# A minibinder interface on glutathione S-transferase GST-6.0

The target is glutathione S-transferase GST-6.0 from Pseudomonadota: MKLFYKPGACSMAAHILLNEAGAPYLLEKVDTEQGTTETGVSYLTTNPRGYVPALRLDDGAVLTENVAILHWIGEQFPELAPEFNEQPLLRFRQLELLSFLSSELHKAFSPYFSGKTFAEAEQAVIRSRLDAKLGQFNDLLAQGQSYLIADAFSVADAYAFVILNWTNFIGVPLDAWPETKAYVARIAARPSTRKTLQEEGLAA

The starting design is a minibinder of 73 residues: MANFDFSKLSPEERERFEALYEKYYAQAKAAGEPFIMSQYITENGTPEDVKEGAQLFVKYYFGGSDADSFERQ

Predicted complex (target, then binder):
């Protein structure tokens, strides 16, 4: 398998999971602005939409869209979440969470990466919308859970971590959401997460 | 001094980035705290430093205005 990624982008969720699984894989960095990969080829030959991640499988098929890729990895490596084997509903709880993460929490960060300059009143509205989504995420941990599903690390936690870690780059502290702050720190400390952050150049 | 790649920053932005790094690295070291620059400044910085830091970090780490990579999965 080969993962096409951009450092710190949502593609890092798949990278974390491949390290958690101990799976054999290759990495190829994408310059999404130029539409080229680090090996000098056009990225549009791999993904016509130009987005990361893309996952090339061993048979040559290419998966795109982060939610689909993450769900596929969870199915190929059931040892990542053995609890799911005994409780089939948990796979659908995973899809429910991945949908929230993709369409709601991830999208609340989009203005911060748009390259646009916003007036102060607009910045306040953008921040208020982000705060509301961070609050909704924090409520998922309100019962003292360490992880989102079955109190064990799984696919949704990798994606949630990557999104929430963007608060550290846009200057939004998590002090108002202490369960979320502790959760991000917990996942950051995992050996697979530390390895991934180093491989993507985001940590020493 | 950390080995930075400032290719995405102007000389003025580099100067500000380095000033923020030195200020907060010294603070973290004096407190015996671990130092990951973007996280440390977000949690401990003055409002002005947090705002300036965020603008610099988006450029430094993610290449400025490539919003499509973060808006799509």
């Amino acid at each position: 398998m080969k993962l096409f990624y951009k450092p710190g982008a949502c593609s890092m969720a798949a990278h974390i999971l491949l390290n958690e699984a101990g799976a054999p894989y290759l990495l190829e960095k994408v310059d999404t602005e130029q539409g080229t990969t680090e090996t000098g080829v056009s990225y549009l030959t791999t993904n016509p939409r130009g987005y990361v991640p893309a996952l090339r499988l061993d048979d040559g098929a290419v998966l795109t869209e982060n939610v689909a890729i993450l769900h596929w990895i969870g199915e190929q490596f059931p040892e990542l979440a053995p609890e799911f084997n005994e409780q089939p509903l948990l796979r659908f709880r995973q899809l429910e969470l991945l949908s929230f993460l993709s369409s709601e929490l991830h999208k609340a960060f989009s203005p911060y990466f748009s390259g646009k300059t916003f007036a102060e009143a607009e910045q306040a509205v953008i921040r208020s919308r982000l705060d509301a989504k961070l609050g909704q995420f924090n409520d998922l941990l309100a019962q003292g859970q360490s992880y989102l599903i079955a109190d064990a690390f799984s696919v949704a936690d990798a994606y949630a971590f990557v999104i929430l870690n963007w608060t550290n780059f846009i200057g939004v502290p998590l002090d108002a959401w202490p369960e979320t702050k502790a959760y991000v720190a917990r996942i950051a400390a995992r050996p697979s997460t530390r390895k991934t952050l180093q491989e993507e150049g985001l940590a020493a | 001094m950390a080995n930075f790649d400032f290719s995405k920053l102007s000389p003025e932005e580099r100067e500000r980035f380095e000033a923020l790094y030195e200020k907060y690295y010294a603070q973290a070291k004096a407190a015996g705290e671990p130092f990951i620059m973007s996280q440390y400044i977000t949690e401990n910085g003055t409002p002005e430093d947090v705002k300036e830091g965020a603008q610099l970090f988006v450029k430094y780490y993610f290449g400025g205005s490539d919003a499509d990579s973060f808006e799509r999965q």

In the starting complex, binder helices 2 and 3 lie against the target stretch from Asn168 to Pro173, which includes the hydrophobic Phe169 and Ile170. The binder's C-terminal loop runs past target Phe113 into a region lined by Gly8, Ala9, His106 and Trp166, and reaches Arg49, Tyr51 and Glu65.

All structures and outcomes described here are computational predictions, and none comes from an assay. Each variant is made from, and compared with, the baseline, meaning the best design up to that point. Mutations always refer to the binder.

## Helices 2 and 3 and the C-terminal loop

Phe62→Gly, just beyond helix 3, is predicted to stabilize the complex. The phenylalanine lies against target Gly8, Phe113 and Phe169, whereas the glycine gives up these contacts and hydrogen-bonds through its backbone to target Lys6. Binder Lys8 also gains salt bridges to target Asp31 and Glu33, although binder Arg72 loses its own to target Glu65. Glycine tolerates backbone angles that other residues do not, so the loop may settle more comfortably despite the loss of an aromatic ring. This variant becomes the baseline.

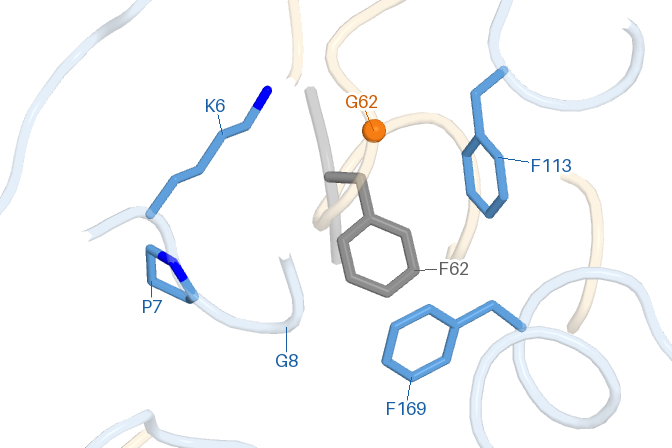
Phe62→Gly beside target Lys6, Gly8, Phe113 and Phe169, with the old side chain in gray, the new one in orange and target residues in blue. Throughout, dashed lines are the polar contacts of just the one model drawn; the discussion ignores those that don't recur across predictions.

With Ser38→Ala + Glu71→Tyr, the modelled interface improves. In helix 2, Ala38 keeps the serine's contacts with target Asn168 and Phe169. In the C-terminal loop, Glu71 only grazes the target, while Tyr71 rests against target Ser110 and Phe113 and forms a backbone hydrogen bond to His106. Binder Phe35 gains a backbone hydrogen bond to target Ala204, and Gly62 loses the one to Lys6. Alanine's preference for helices and the closer fit of the loop could each contribute. Both mutations are carried forward.

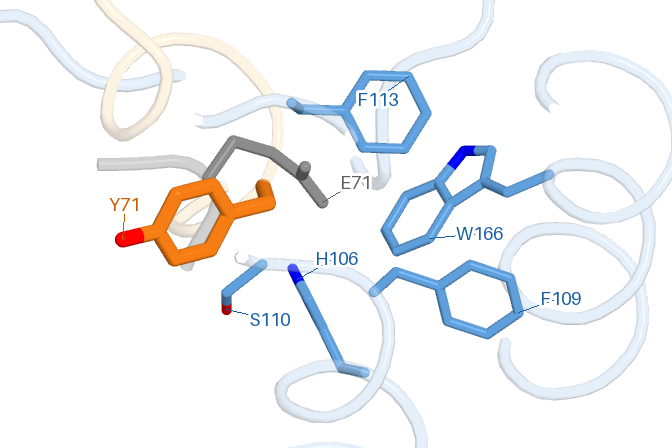
Glu71→Tyr with target His106, Ser110 and Phe113.

Gln39→Asp + Tyr61→Phe is predicted to weaken binding severely. Asp39, in helix 2, stays against target Asn168 and adds a hydrogen bond to it. Phe61, in helix 3, retains the tyrosine's contacts with target Phe169 and Leu202, but the backbone hydrogen bond to Lys6 disappears. So do the bond from binder Phe35 to target Ala204 and the contact of binder Val58 with target Ile170. Binder Glu43 now forms a salt bridge to target Lys181 but also approaches the like-charged Asp175. Neither mutation can be blamed individually, and neither is kept.

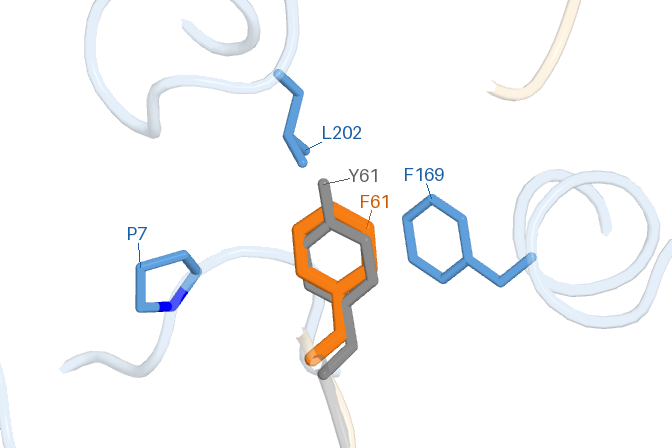
Tyr61→Phe with target Pro7, Phe169 and Leu202.

For Tyr61→Met, the predicted effect is positive. Methionine likewise covers target Phe169 and Leu202, and its flexible chain may fit between them more easily than a rigid ring. The binder's N-terminus also engages: Asn3 hydrogen-bonds to the backbone of target Gln198 and Ala203, and Phe4 meets target Gly201. The contacts with target Lys6, Ala204 and Ile170 that vanish in the preceding variant vanish here too, so their loss alone is unlikely to explain that result. Met61 joins the baseline.

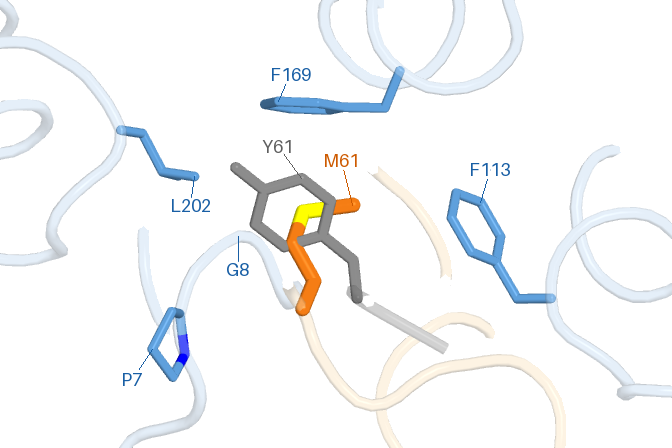
Tyr61→Met with target Phe113, Phe169 and Leu202.

## Helix 1 and the C-terminal loop

Tyr21→Asn, in helix 1, is predicted to destabilize the complex greatly. The tyrosine merely brushes target Ala204, and the asparagine makes no lasting contact, so the direct change is small. However, binder Asn3 loses its hydrogen bond to target Ala203, and binder Phe4 leaves Ala203 and Ala204. New contacts from binder Ile36 and Met37 to target Leu197 and Leu202 do not compensate. The ring may support the binder's own fold and thereby position the N-terminus. Tyr21 is retained.

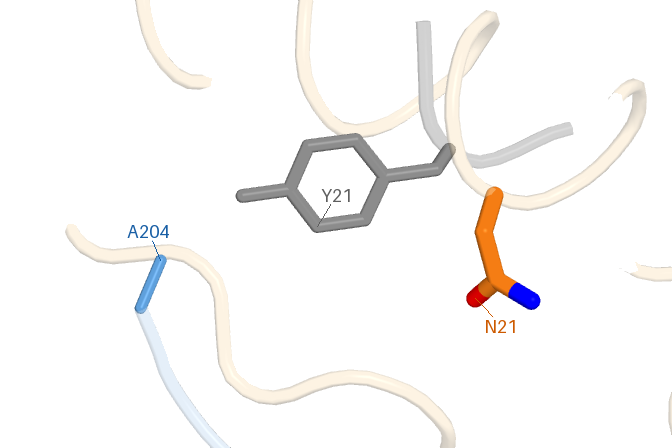
Tyr21→Asn near target Ala204.

Ser69→Asp is predicted to leave binding essentially unchanged. This loop serine lies loosely near target Lys6, Cys10, Thr32 and Val52, and the aspartate lies just as loosely near Ser110 and Phe113. The new charge finds no salt-bridge partner, and although binder Met61 gains contact with target Phe113, the baseline stands.

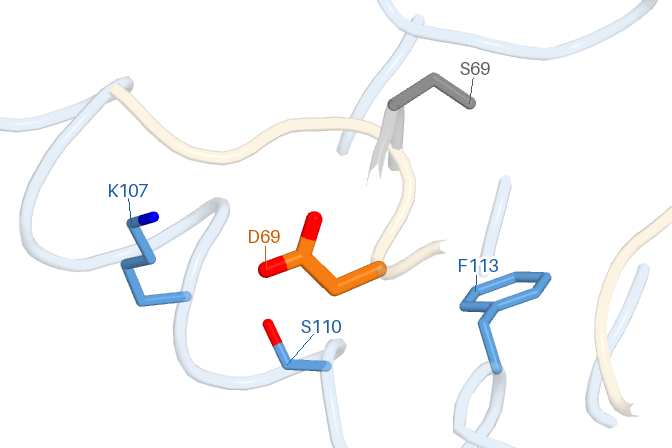
Ser69→Asp near target Lys107, Ser110 and Phe113, with the old binder superimposed on the new pose.

The predicted effect of Tyr71→Ser is neutral. Serine preserves the backbone hydrogen bond to target His106 and the contact with Ser110, losing the backbone bond to Lys107. The aromatic ring therefore seems dispensable, which cautions against crediting it with the earlier gain from Ser38→Ala + Glu71→Tyr. The baseline keeps Tyr71.

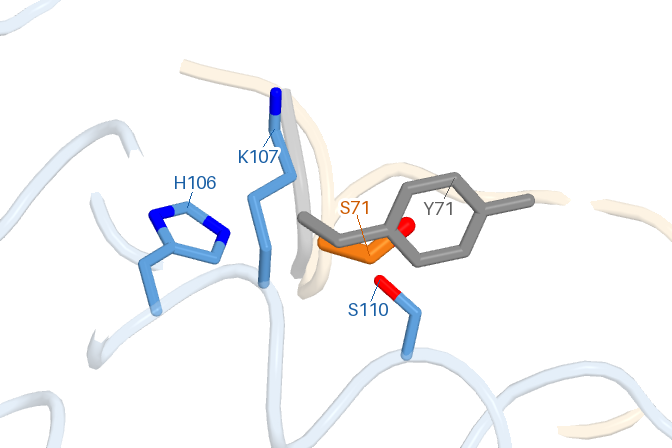
Tyr71→Ser with target His106, Lys107 and Ser110.

## Helix 2 and its surroundings

With Pro34→Ala + Thr42→Leu, the modelled interface deteriorates sharply. Pro34, in the loop before helix 2, has no stable contact with the target. Thr42, within the helix, hydrogen-bonds to the backbone of target Asn168 and nestles against Asn168, Gly171 and Pro173. Leucine has no hydroxyl for that bond, but the variant's placement is too uncertain for its contacts to be read. It is set aside.

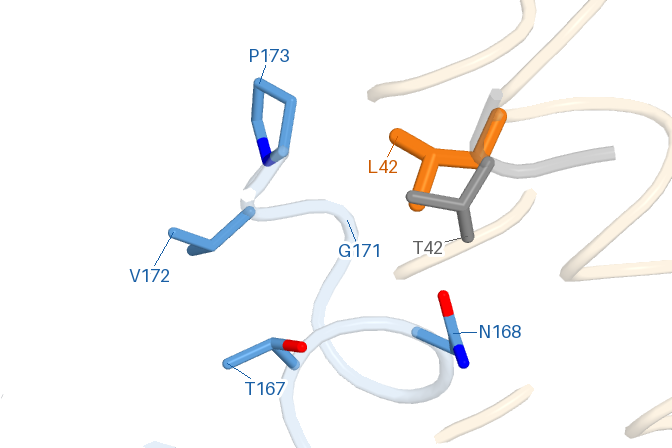
Thr42→Leu with target Asn168, Gly171 and Pro173.

Pro34→Ala alone is predicted neither to strengthen nor to weaken binding, and is not adopted. Neither residue engages the target. This points to Leu42, alone or in combination with Ala34, as the source of the preceding loss.

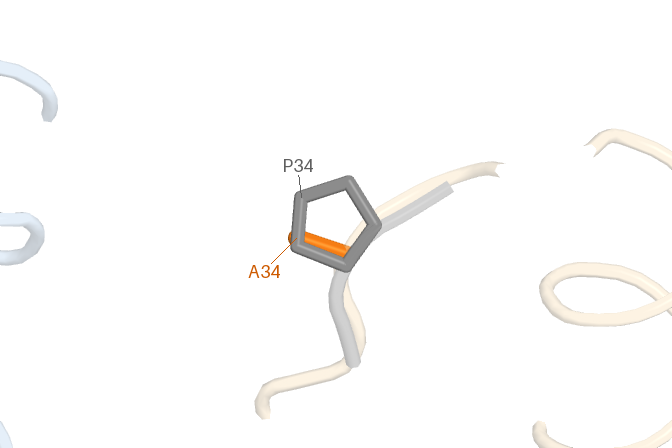
Pro34→Ala, with no target residue close enough to be drawn.

Glu33→Asn + Thr42→Leu is predicted to impair binding greatly. Binder position 33, also in the loop before helix 2, makes no persistent target contact before or after. Leu42 still touches target Asn168 and Gly171, but lacks the hydrogen bond and the contact with Pro173. Binder Val50 also leaves target Gly171, and the N-terminus loosens from target Ala203 and Ala204, while new contacts arise elsewhere. Leu42 is never tested alone, but its presence in both unfavorable pairs suggests that this spot suits a small side chain able to bond to the target backbone. The baseline is unchanged.

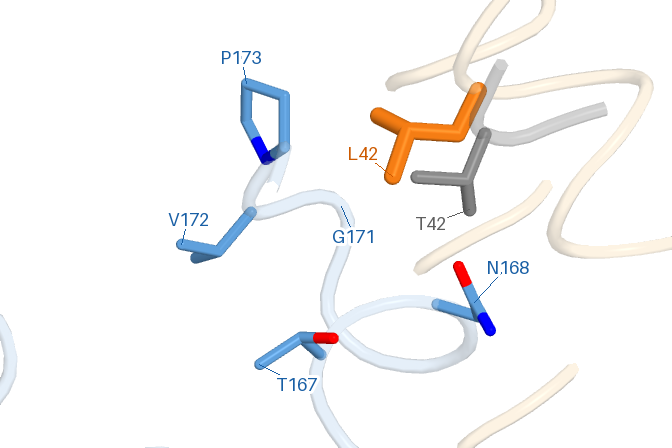
Thr42→Leu with target Thr167, Asn168, Gly171, Val172 and Pro173.

Pro47→Glu, early in helix 3, has a negligible predicted effect. Neither side chain stays in contact with the target, so the added charge presumably faces solvent. Pro47 remains.

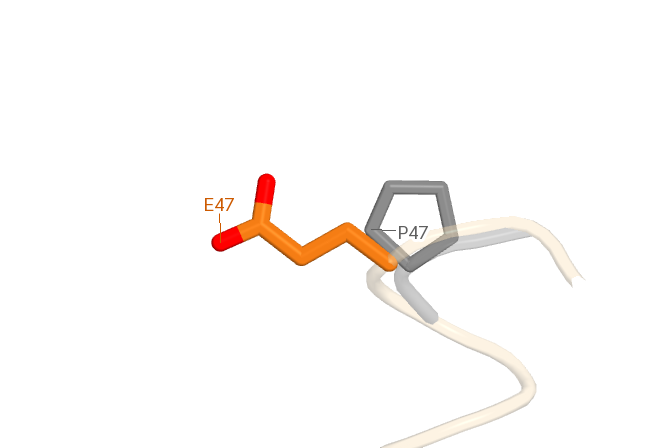
Pro47→Glu, where no target residue lies near enough to appear.

## The terminal loops and helix 3

Asn3→Tyr is predicted to weaken binding. The asparagine's hydrogen bonds to the backbone of target Gln198 and Ala203 give way to tyrosine contacts with Ala203 and Ala204, and binder Phe4 loses its hold on those same alanines. The ring appears to displace its neighbor while sacrificing polar anchoring. A new hydrogen bond from binder Ser69 to target Lys6 does not offset this, and Asn3 stays.

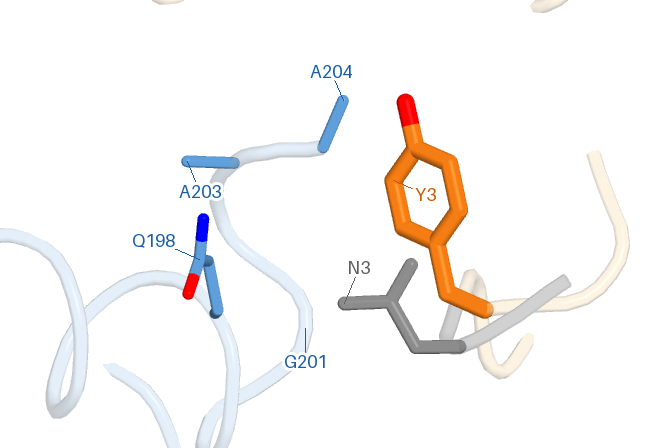
Asn3→Tyr with target Gln198, Gly201, Ala203 and Ala204.

For Asn3→Ser + Glu43→Asp, the predicted effect is negative. Serine, perhaps too short, only skims the target's C-terminal residues without the asparagine's hydrogen bonds, and binder Phe4 loses target Ala204. In helix 2, Glu43 has only marginal contact with target Lys181, whereas Asp43 forms a salt bridge to it but lies close to the like-charged Asp175. The result agrees with a preference for Asn3, although either mutation could be responsible. Neither is retained.

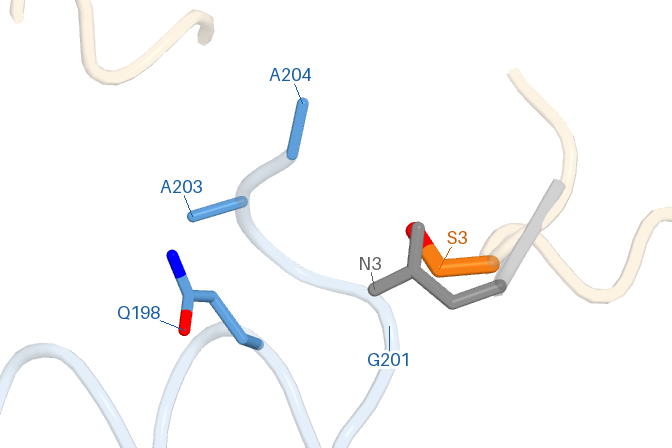
Asn3→Ser with target Gln198, Gly201, Ala203 and Ala204.

With Tyr71→Phe, the modelled interface neither improves nor deteriorates appreciably. Phenylalanine trades the backbone hydrogen bonds to target His106 and Lys107, and the contact with Ser110, for contact with Phe113. Binder Gln73 now touches target His106, and binder Met61 reaches Phe113. The loop seems to have several comparable arrangements, and Tyr71 remains.

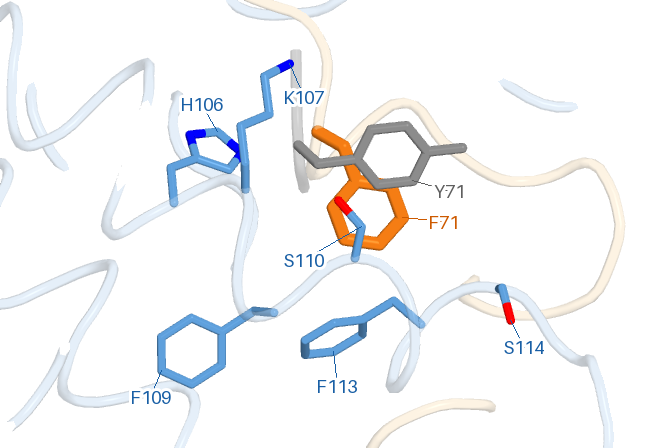
Tyr71→Phe with target His106, Lys107, Ser110 and Phe113.

Ser69→Tyr is predicted to leave the stability of the complex about the same. In place of the serine's loose contacts, the much larger ring only grazes target Thr32. Like aspartate, it finds no firm partner, and it is not carried forward.

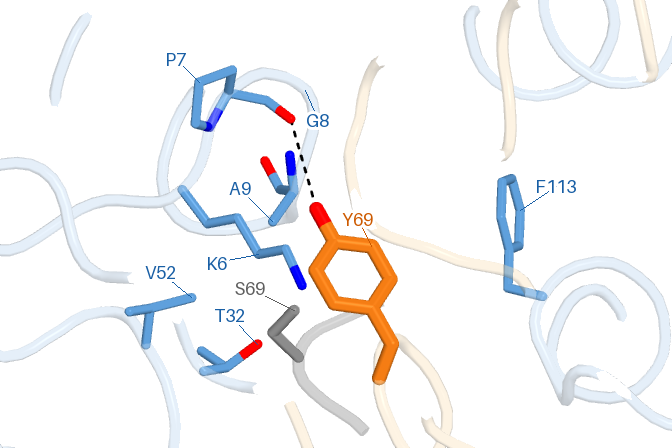
Ser69→Tyr near target Lys6, Thr32 and Val52.

Val50→Ile, in helix 3, also has a neutral predicted effect. Both side chains sit against target Gly171, and the extra methylene group reaches no further target residue. Val50 is kept.

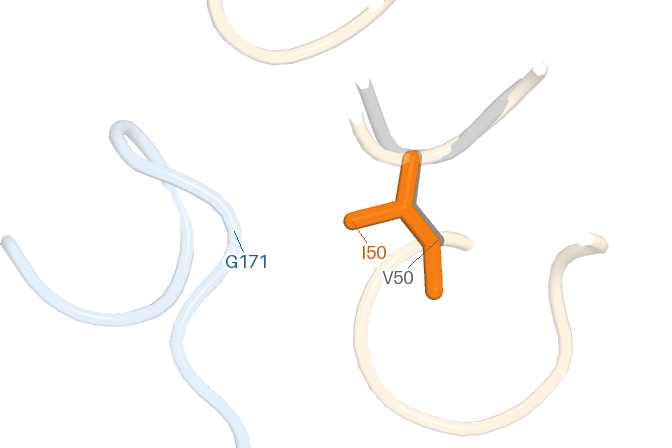
Val50→Ile against target Gly171.

## The interface as a whole

The best design carries Ser38→Ala + Tyr61→Met + Phe62→Gly + Glu71→Tyr. It is predicted to bind far more strongly than the starting design, and its interface is modelled with confidence.

Its sequence is: MANFDFSKLSPEERERFEALYEKYYAQAKAAGEPFIMAQYITENGTPEDVKEGAQLFVKYMGGGSDADSFYRQ

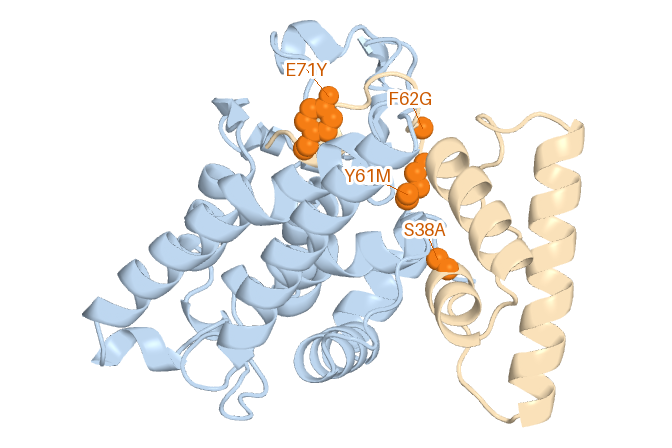
The whole final complex, with the target in pale blue, the binder in pale orange and the side chains that differ from the start as orange spheres.

The predictions favor a nonpolar helical face against target Phe113, Phe169, Ile170, Gly171 and Leu202, supplied by binder Val50, Ala54, Phe57, Val58 and Met61. Methionine is preferred to tyrosine at position 61, and glycine to phenylalanine at position 62. Binder Phe70 spans target Gly8, Ala9, Phe113 and Trp166, although its importance, like that of Ala54, Phe57 and Val58, is inferred from contacts alone.

Around this core, the predictions favor compact polar side chains that bond to the target backbone: binder Thr42 at target Asn168, and binder Asn3 at target Gln198 and Ala203, with Phe4 resting alongside. They also favor keeping binder Tyr21, despite its slight direct contact. Binder positions 34, 47, 50, 69 and 71 tolerate the alternatives tried against the Met61 baseline, with no predicted gain.

The changes to avoid are a bulky ring at position 3, asparagine at position 21 and, probably, leucine at position 42. The pairs Gln39→Asp + Tyr61→Phe and Asn3→Ser + Glu43→Asp are also disfavored. Each brings an acidic side chain close to target Asp175, and in each a new salt bridge to Lys181 fails to preserve predicted binding.